# Reading a nanobody interface on fructose-2,6-bisphosphatase

An arginine in a loop of the target, a gammaproteobacterial fructose-2,6-bisphosphatase, meets the starting nanobody's CDR3 in two ways: it packs against side chains and hydrogen-bonds to the backbone.

Target sequence: MTRKIFVVRHGQTQFNAERKLQGHCNSPLTSTGKAQALAVGTHLKSHLNGRPYRVYASSLGRAVQTAHIICDEIGFEKAHLHQDDRLKEFSLGEWEEKPLFDLLEEDPQLLDSRDWYLKAPNAERYQDVKARLKEWLAEVPEQEDIVVVSHGLTGIVLRGLLLGLNYDKVWEQDLPQDAFFVIQNGEMERVNCYQDKSLI

Starting nanobody: QVQLVETGGGLVQPGGSLRLSCAASGFKFSGFSMGWARQVPGKGLEWVSRIELSGSTKYQDSVKGRFTISRDNAKSTVYLQMNSLKPEDTAVYYCAKIVEFGGADFPLWGQGTQVTVSS

Co-folded model of the target and the binder:
Amino acid sequence: MTRKIFVVRHGQTQFNAERKLQGHCNSPLTSTGKAQALAVGTHLKSHLNGRPYRVYASSLGRAVQTAHIICDEIGFEKAHLHQDDRLKEFSLGEWEEKPLFDLLEEDPQLLDSRDWYLKAPNAERYQDVKARLKEWLAEVPEQEDIVVVSHGLTGIVLRGLLLGLNYDKVWEQDLPQDAFFVIQNGEMERVNCYQDKSLI
Amino acid sequence: QVQLVETGGGLVQPGGSLRLSCAASGFKFSGFSMGWARQVPGKGLEWVSRIELSGSTKYQDSVKGRFTISRDNAKSTVYLQMNSLKPEDTAVYYCAKIVEFGGADFPLWGQGTQVTVSS
Repeated sequence: MTRKIFVVRHGQTQFNAERKLQGHCNSPLTSTGKAQALAVGTHLKSHLNGRPYRVYASSLGRAVQTAHIICDEIGFEKAHLHQDDRLKEFSLGEWEEKPLFDLLEEDPQLLDSRDWYLKAPNAERYQDVKARLKEWLAEVPEQEDIVVVSHGLTGIVLRGLLLGLNYDKVWEQDLPQDAFFVIQNGEMERVNCYQDKSLI
Repeated sequence: QVQLVETGGGLVQPGGSLRLSCAASGFKFSGFSMGWARQVPGKGLEWVSRIELSGSTKYQDSVKGRFTISRDNAKSTVYLQMNSLKPEDTAVYYCAKIVEFGGADFPLWGQGTQVTVSS
């Protein structure tokens, strides 16, 4: 039976709520972020039942915090959680901690493309993130299901690797915090876990 | 260079139907969520519906079951099918390209198209 890979983004953080760029800078989950993580764990529980699996997380605090909530919900011992630096979000260099509105003031057309993050001075390059994810993926077991708790941008690159997507197709993916993705045999399913009452 | 051009508005009787279209250009249409908002005379702008990259849809409560949002990525076009129209649906309808960041939406608006529901 082919392994399933569950790709999870951490829950909403304080910097998300403040519209600040994060990268390698960390902020804690909000109350909404904790609820999102719990809902993800609840839905993962039924998908993991009866199958051997491992849990990996980015070493950034927001991802570890999300992974801990998920582990408690699915009954996975936190001592067995694998943290890995290769699962971190893109470094955003000089843009880390900056409010998006300050960047838009300097470049009003910034958001016209999906890959605008890569304009950050000293940000990690796409190919470097792709390379470190390839290295990680080559080291994980192929006979067990994998739960990986990571980030928005790193998550679309990882899903792109698993689906064989080219650069443009990678950036056509969404970045939900209220859902996770199940990838098996080059096919992807989105699982919605948390319903926001707001239309926006 | 981003352009959103709405068409399909007009005058219609209560209970009638209209289909709005929004032709998009100047960006990779398939890479963005799209939506419709409306401005009722004398009121602020309100969201009506949105469609995500995934095809997942959301609707304002007052239009659920009557309105259907859809997209055609090959034609770079988003649609709003409006059935069982009521006088309170009278508004200028705007198409939006939606950029999400930090849980907030940053819409870029089209020119708008007038929908008038009147006998």

All structures here are computed, and every effect on binding is judged from those models, not measured. Numbering runs sequentially along each chain, without an antibody scheme. Residues belong to the binder unless marked as the target's. Each variant is made from the working design, the best one so far.

## 1. K28->H/R50->F/K97->Y

K28 in CDR1 forms a salt bridge with target D168, R50 in CDR2 rests on target L199, and K97 in CDR3 grazes target L111 and D112. What is your call on these mutations: keep, cut, or indifferent?

Prediction: Cut; modelled binding worsens. No reliable pose emerges, so the new contacts are unknown. Removing three positive charges, including the partner of an aspartate, is a plausible cause.

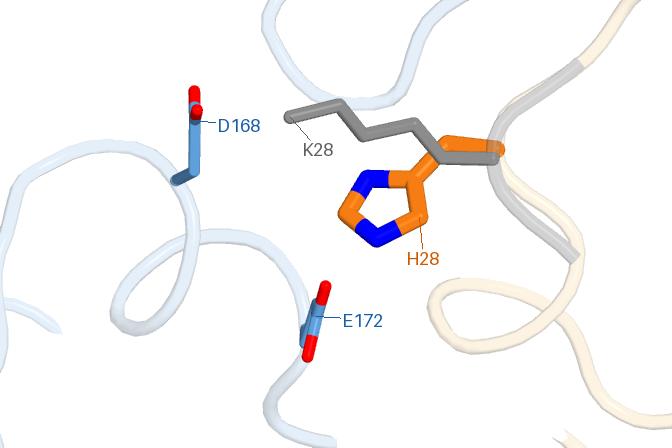
K28->H laid onto the earlier design's pose near target D168 and E172, with the old side chain gray, the new one orange and target residues blue. In every panel, a dashed line is a polar contact in that particular model; the text counts only contacts that most of the models share.

## 2. F101->M/G102->E/D105->T

In CDR3, F101 nestles among target R19, K20, L21, L100, W116 and Y117. The G102 backbone hydrogen-bonds to target R19, and D105 touches target I200. Would this variant bind more weakly than the working design, or more strongly?

Prediction: More weakly, most likely. The binder cannot be placed with confidence. Methionine lacks the ring's flat surface and glutamate needs more room than glycine, so either might unsettle the loop.

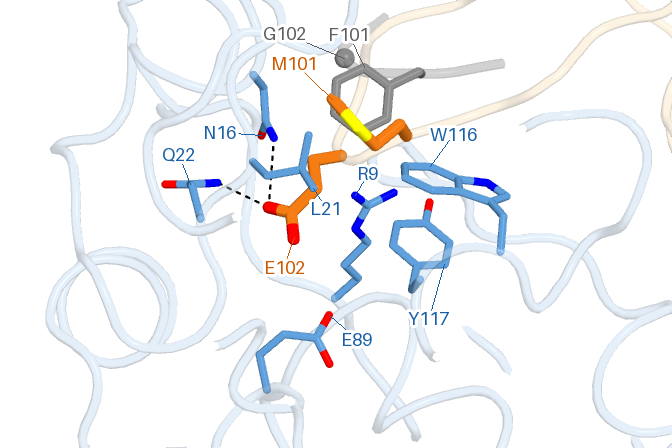
F101->M/G102->E with target residues including N16, L21, W116 and Y117.

## 3. S30->K/S54->K/F101->Y

S30 in CDR1 hydrogen-bonds to target E172, S54 in CDR2 brushes target D174, and F101 occupies its pocket beside target L21 and W116. Which better describes this variant: a stronger binder than the working design, or a weaker one?

Prediction: A weaker one, with no dependable pose. Lysines look suited to these acidic neighbors but may be too long for the serine positions. The tyrosine hydroxyl could also be costly to bury.

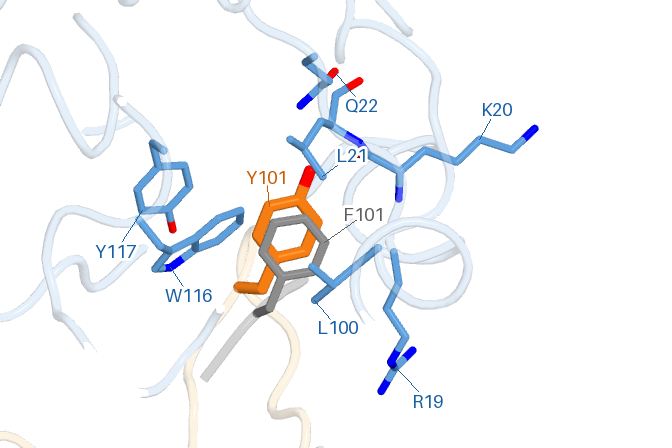
F101->Y with target residues including R19, L21, L100 and W116.

## 4. F27->N/Y59->M/K97->D

All three residues make only glancing contacts: F27 in CDR1 with target D112, Y59 in CDR2 with target L199, and K97 with target L111 and D112. Keep, cut, or indifferent?

Prediction: Cut; expected binding falls, and the pose is uncertain. D97 might repel target D112, while losing two aromatic rings could weaken the support for the binder's own loops.

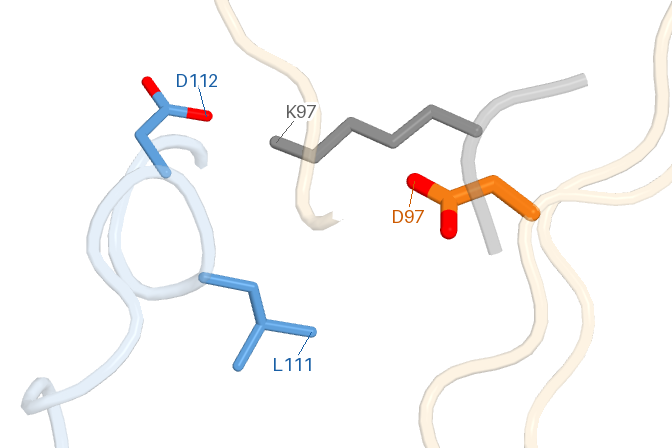
K97->D with target L111 and D112.

## 5. G31->S/F101->L/F106->Y

The backbone of G31 in CDR1 hydrogen-bonds to target R114, and F101 fills its pocket. F106 in CDR3 lies against the target's L100, F101 and L111. Would binding be weaker than the working design's, or stronger?

Prediction: Probably neither; it is roughly equal, so the starting design stays. S31 keeps the backbone bond and adds packing against target R114. L101 reaches only target R19, L100 and W116, while Y106 meets target R19, L104 and L111. The pose shifts, gaining a hydrogen bond from S54 to target D174 but losing the K28 salt bridge. Gains and losses may cancel.

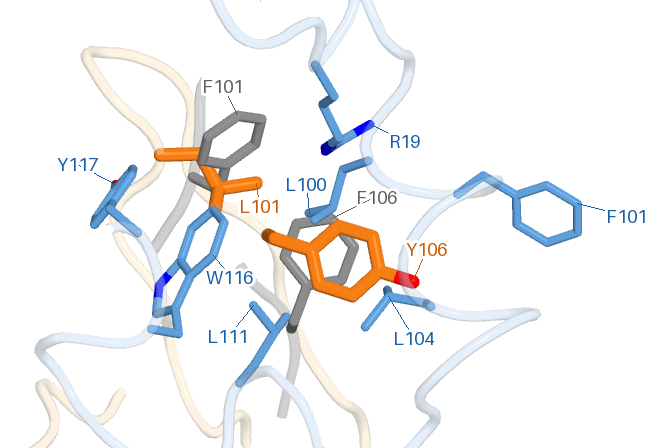
F101->L/F106->Y with target residues including R19, L100, L104 and W116.

## 6. G31->S/L53->P/F106->Y

L53 in CDR2 lies along target E172, Q173 and D174. G31 again starts beside target R114, and F106 on the hydrophobic patch around target L111. Is this variant better described as a stronger binder or a weaker one?

Prediction: Neither; it is expected to bind equivalently and is not carried forward. P53 touches only target E172, S31 leans on target R114, and Y106 hydrogen-bonds to target R19. S54 gains hydrogen bonds to target D174, perhaps offset by W47 and K58 leaving target L199.

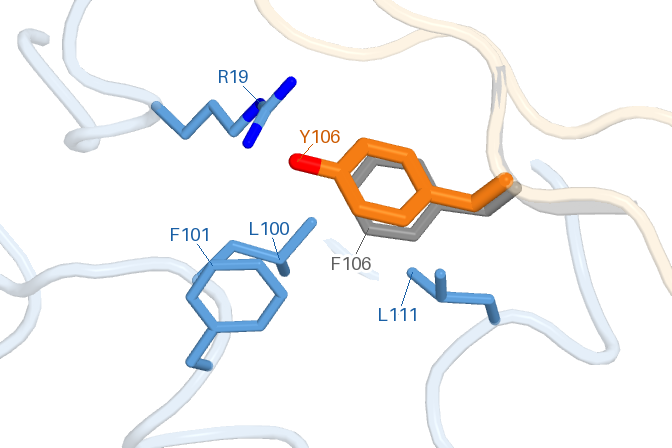
F106->Y with target R19, L100, F101 and L111.

## 7. L53->P/S56->F/A104->P

L53 contacts target E172 through D174, S56 in CDR2 has no steady partner, and A104 in CDR3 touches target R19. Make the call: keep, cut, or indifferent?

Prediction: Keep; computed binding improves greatly, and this becomes the working design. F56 reaches target R190 and N192 on a strand, and P53 rests on target E172. P104 meets target A17 and makes a backbone hydrogen bond to target R19. Aromatic rings pack well against arginine, and the prolines may stiffen their loops, but no single mutation can claim the gain.

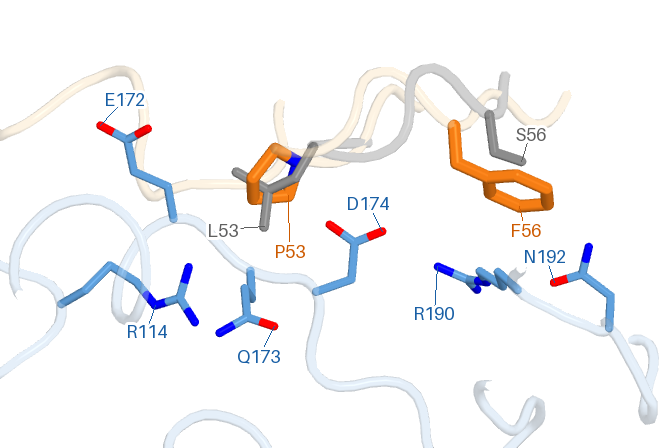
L53->P/S56->F with target residues including E172, D174, R190 and N192.

## 8. G102->A/F106->W

G102 now skims target Q12, N16 and Q177, while F106 sits against the target's R19, F101, L104 and L111. Would this variant bind more weakly than the working design, or more strongly?

Prediction: More weakly, most likely. W106 retains only target F101 and L104, and A102 grazes target R19. Binder F101 loses a backbone hydrogen bond to target N16. The larger ring may fit the patch poorly, or the added methyl may distort the turn.

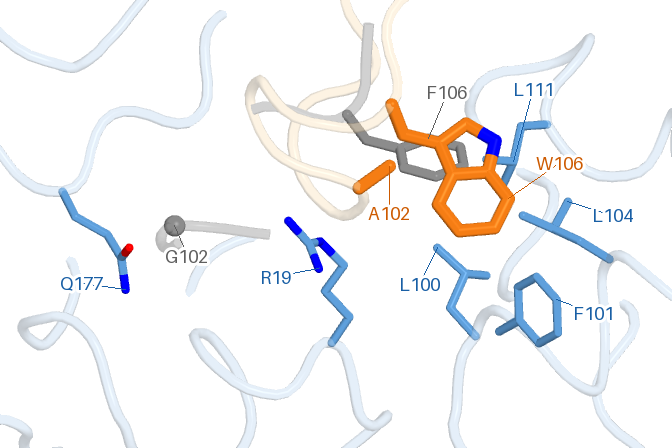
G102->A/F106->W with target residues including R19, F101, L104 and Q177.

## 9. P53->Y/S54->K

P53 rests on target E172, and S54 hydrogen-bonds to target D174 through both backbone and side chain. Which fits this variant better: stronger binder or weaker?

Prediction: A far weaker one, without a trustworthy pose. Lysine probably cannot reproduce serine's short hydrogen bond, and removing proline may loosen the turn that presents it.

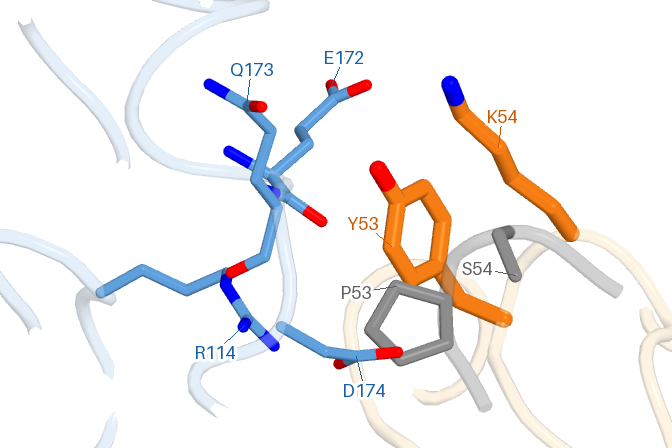
P53->Y/S54->K with target R114, E172, Q173 and D174.

## 10. G31->S/F106->Y

G31 holds target R114 through its backbone, and F106 contacts the target's R19, F101, L104 and L111. Your call: keep, cut, or indifferent?

Prediction: Keep; modelled binding improves greatly, making this the working design. S31 adds packing against target R114, and Y106 lies against target R19, L100, L104 and L111. K28 trades a backbone bond with target D112 for a salt bridge with target E172, R50 hydrogen-bonds to the target L199 backbone, and I98 meets target I200.

The same pair brings no net gain in variants 5 and 6. Variant 6 lacks only F56 and P104, so the benefit may depend on one or both seating the loops.

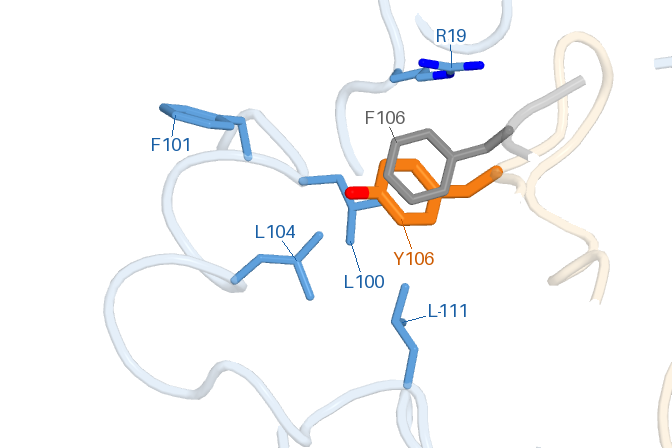
F106->Y with target R19, L100, F101, L104 and L111.

## 11. G26->A/F27->Y/Y59->N

G26 and F27 in CDR1 lightly touch target D112, and Y59 just reaches target L199. Would binding be weaker than the working design's, or stronger?

Prediction: Weaker, most likely. Y27 meets target S113, A26 has no steady partner, and N59 stays marginal. Although some contacts form elsewhere, K28 loses its salt bridge to target E172 and D105 releases target I200. These indirect losses may outweigh the gains.

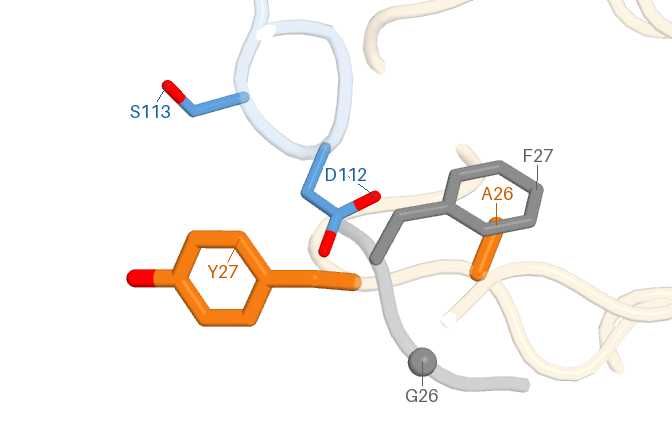
G26->A/F27->Y with target D112 and S113.

## 12. S31->R/G102->Y/P104->S

S31 holds target R114, G102 skims target R9, Q12, N16 and Q177, and P104 rests on target A17. Is this a stronger binder than the working design, or a weaker one?

Prediction: A far weaker one. R31 gains salt bridges to target D115 and D168, but K28 loses both of its own. Y102 makes little contact despite its size, and S104 touches target R19. The arginine may simply displace K28, while replacing glycine and proline could cost CDR3 its shape.

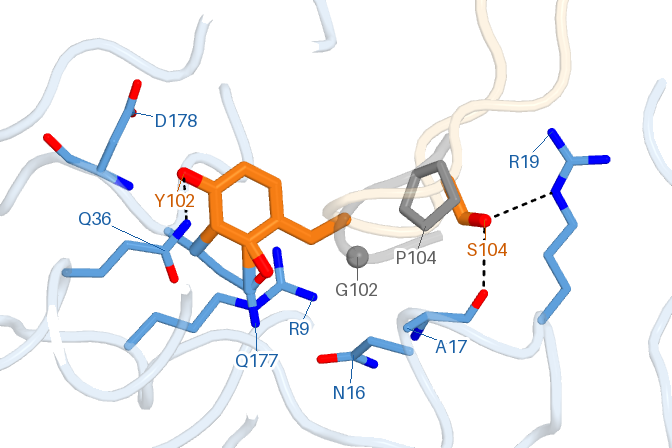
G102->Y/P104->S with target residues including R9, N16, A17 and R19.

## 13. S30->R/F56->S/V99->W

S30 hydrogen-bonds to target E172, F56 covers target R190 and N192, and V99 in CDR3 touches target L111. Keep, cut, or indifferent?

Prediction: Cut; expected binding worsens sharply, and no pose is reliable. Serine cannot replace the ring's surface, and arginine and tryptophan may crowd places where small residues fit.

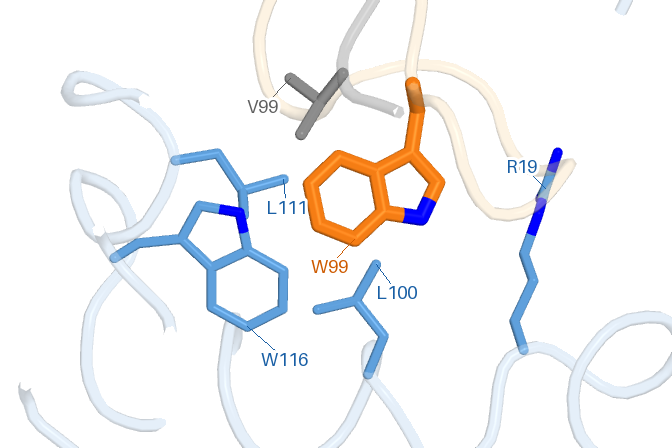
V99->W laid onto the earlier design's pose, with target R19, L100, L111 and W116.

## 14. F56->D/K58->M/E100->D

F56 lies on target R190 and N192. K58 in CDR2 pairs with target D178 and touches target L199, though close to the like charge of target R190. E100 in CDR3 pairs with target R114 and contacts target L175. Would this variant bind more weakly, or more strongly?

Prediction: Much more weakly, most likely, with the pose unresolved. Losing the ring and endangering both salt bridges probably outweighs any better charge match with target R190.

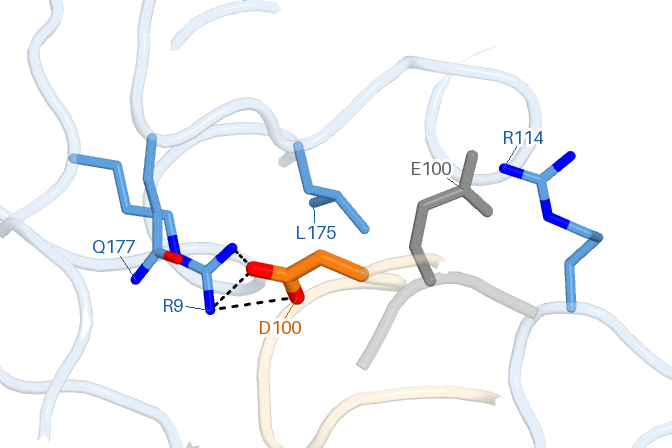
E100->D with target R9, R114, L175 and Q177.

## 15. E100->D/F101->L

E100 forms its salt bridge with target R114, and F101 sits among target R19, K20, L21, L100 and W116. Which better describes this variant: stronger or weaker than the working design?

Prediction: Weaker. D100 loses the salt bridge, and L101 gives up target K20 and L21 while gaining a backbone hydrogen bond to target N16. R50, I98 and G103 also lose contacts. Since variant 5 tolerates L101, aspartate's shorter reach is a reasonable suspect, though neither mutation is tested alone.

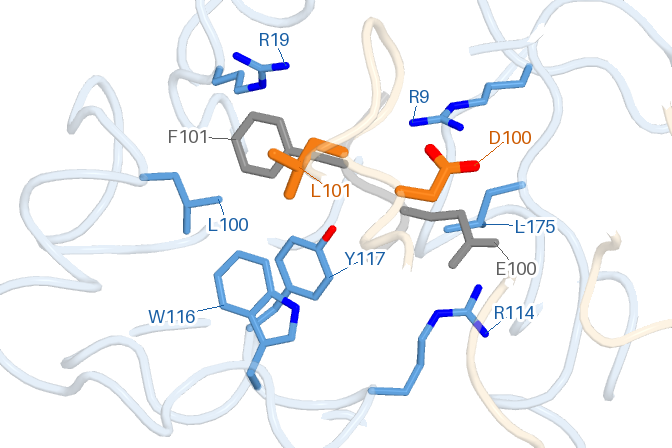
E100->D/F101->L with target residues including R19, R114, W116 and L175.

## What the target wants

The best design overall is variant 10, carrying G31->S/L53->P/S56->F/A104->P/F106->Y. It has a confidently modelled interface and is predicted to bind far better than the start.

Final sequence: QVQLVETGGGLVQPGGSLRLSCAASGFKFSSFSMGWARQVPGKGLEWVSRIEPSGFTKYQDSVKGRFTISRDNAKSTVYLQMNSLKPEDTAVYYCAKIVEFGGPDYPLWGQGTQVTVSS

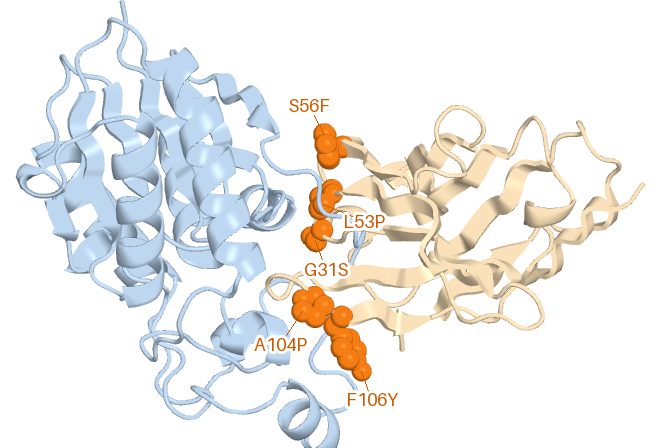
The final complex, with the target pale blue, the binder pale orange and side chains that differ from the start as orange spheres.

In CDR3, the predictions favor hydrophobic rings, F101 and Y106, against target R19 and nearby leucines. They also favor compact V99, a glutamate at 100 long enough to reach target R114, and a turn containing G102 and P104.

In CDR2, the favored combination is P53, a small hydrogen-bonding S54 beside target D174, and aromatic F56 on target R190 and N192. In CDR1, positive K28 meets target D168 and E172, with small polar residues at 30 and 31. W47, R50, K58, I98 and D105 hold the target's terminal L199 and I200.

Because the mutations come in groups, the cautions are inferences. The predictions disfavor enlarging G102, shortening E100, removing the ring at 56, placing tryptophan at 99 or 106, and swapping the serines at 30, 31 or 54 for long basic side chains, even beside acidic target residues.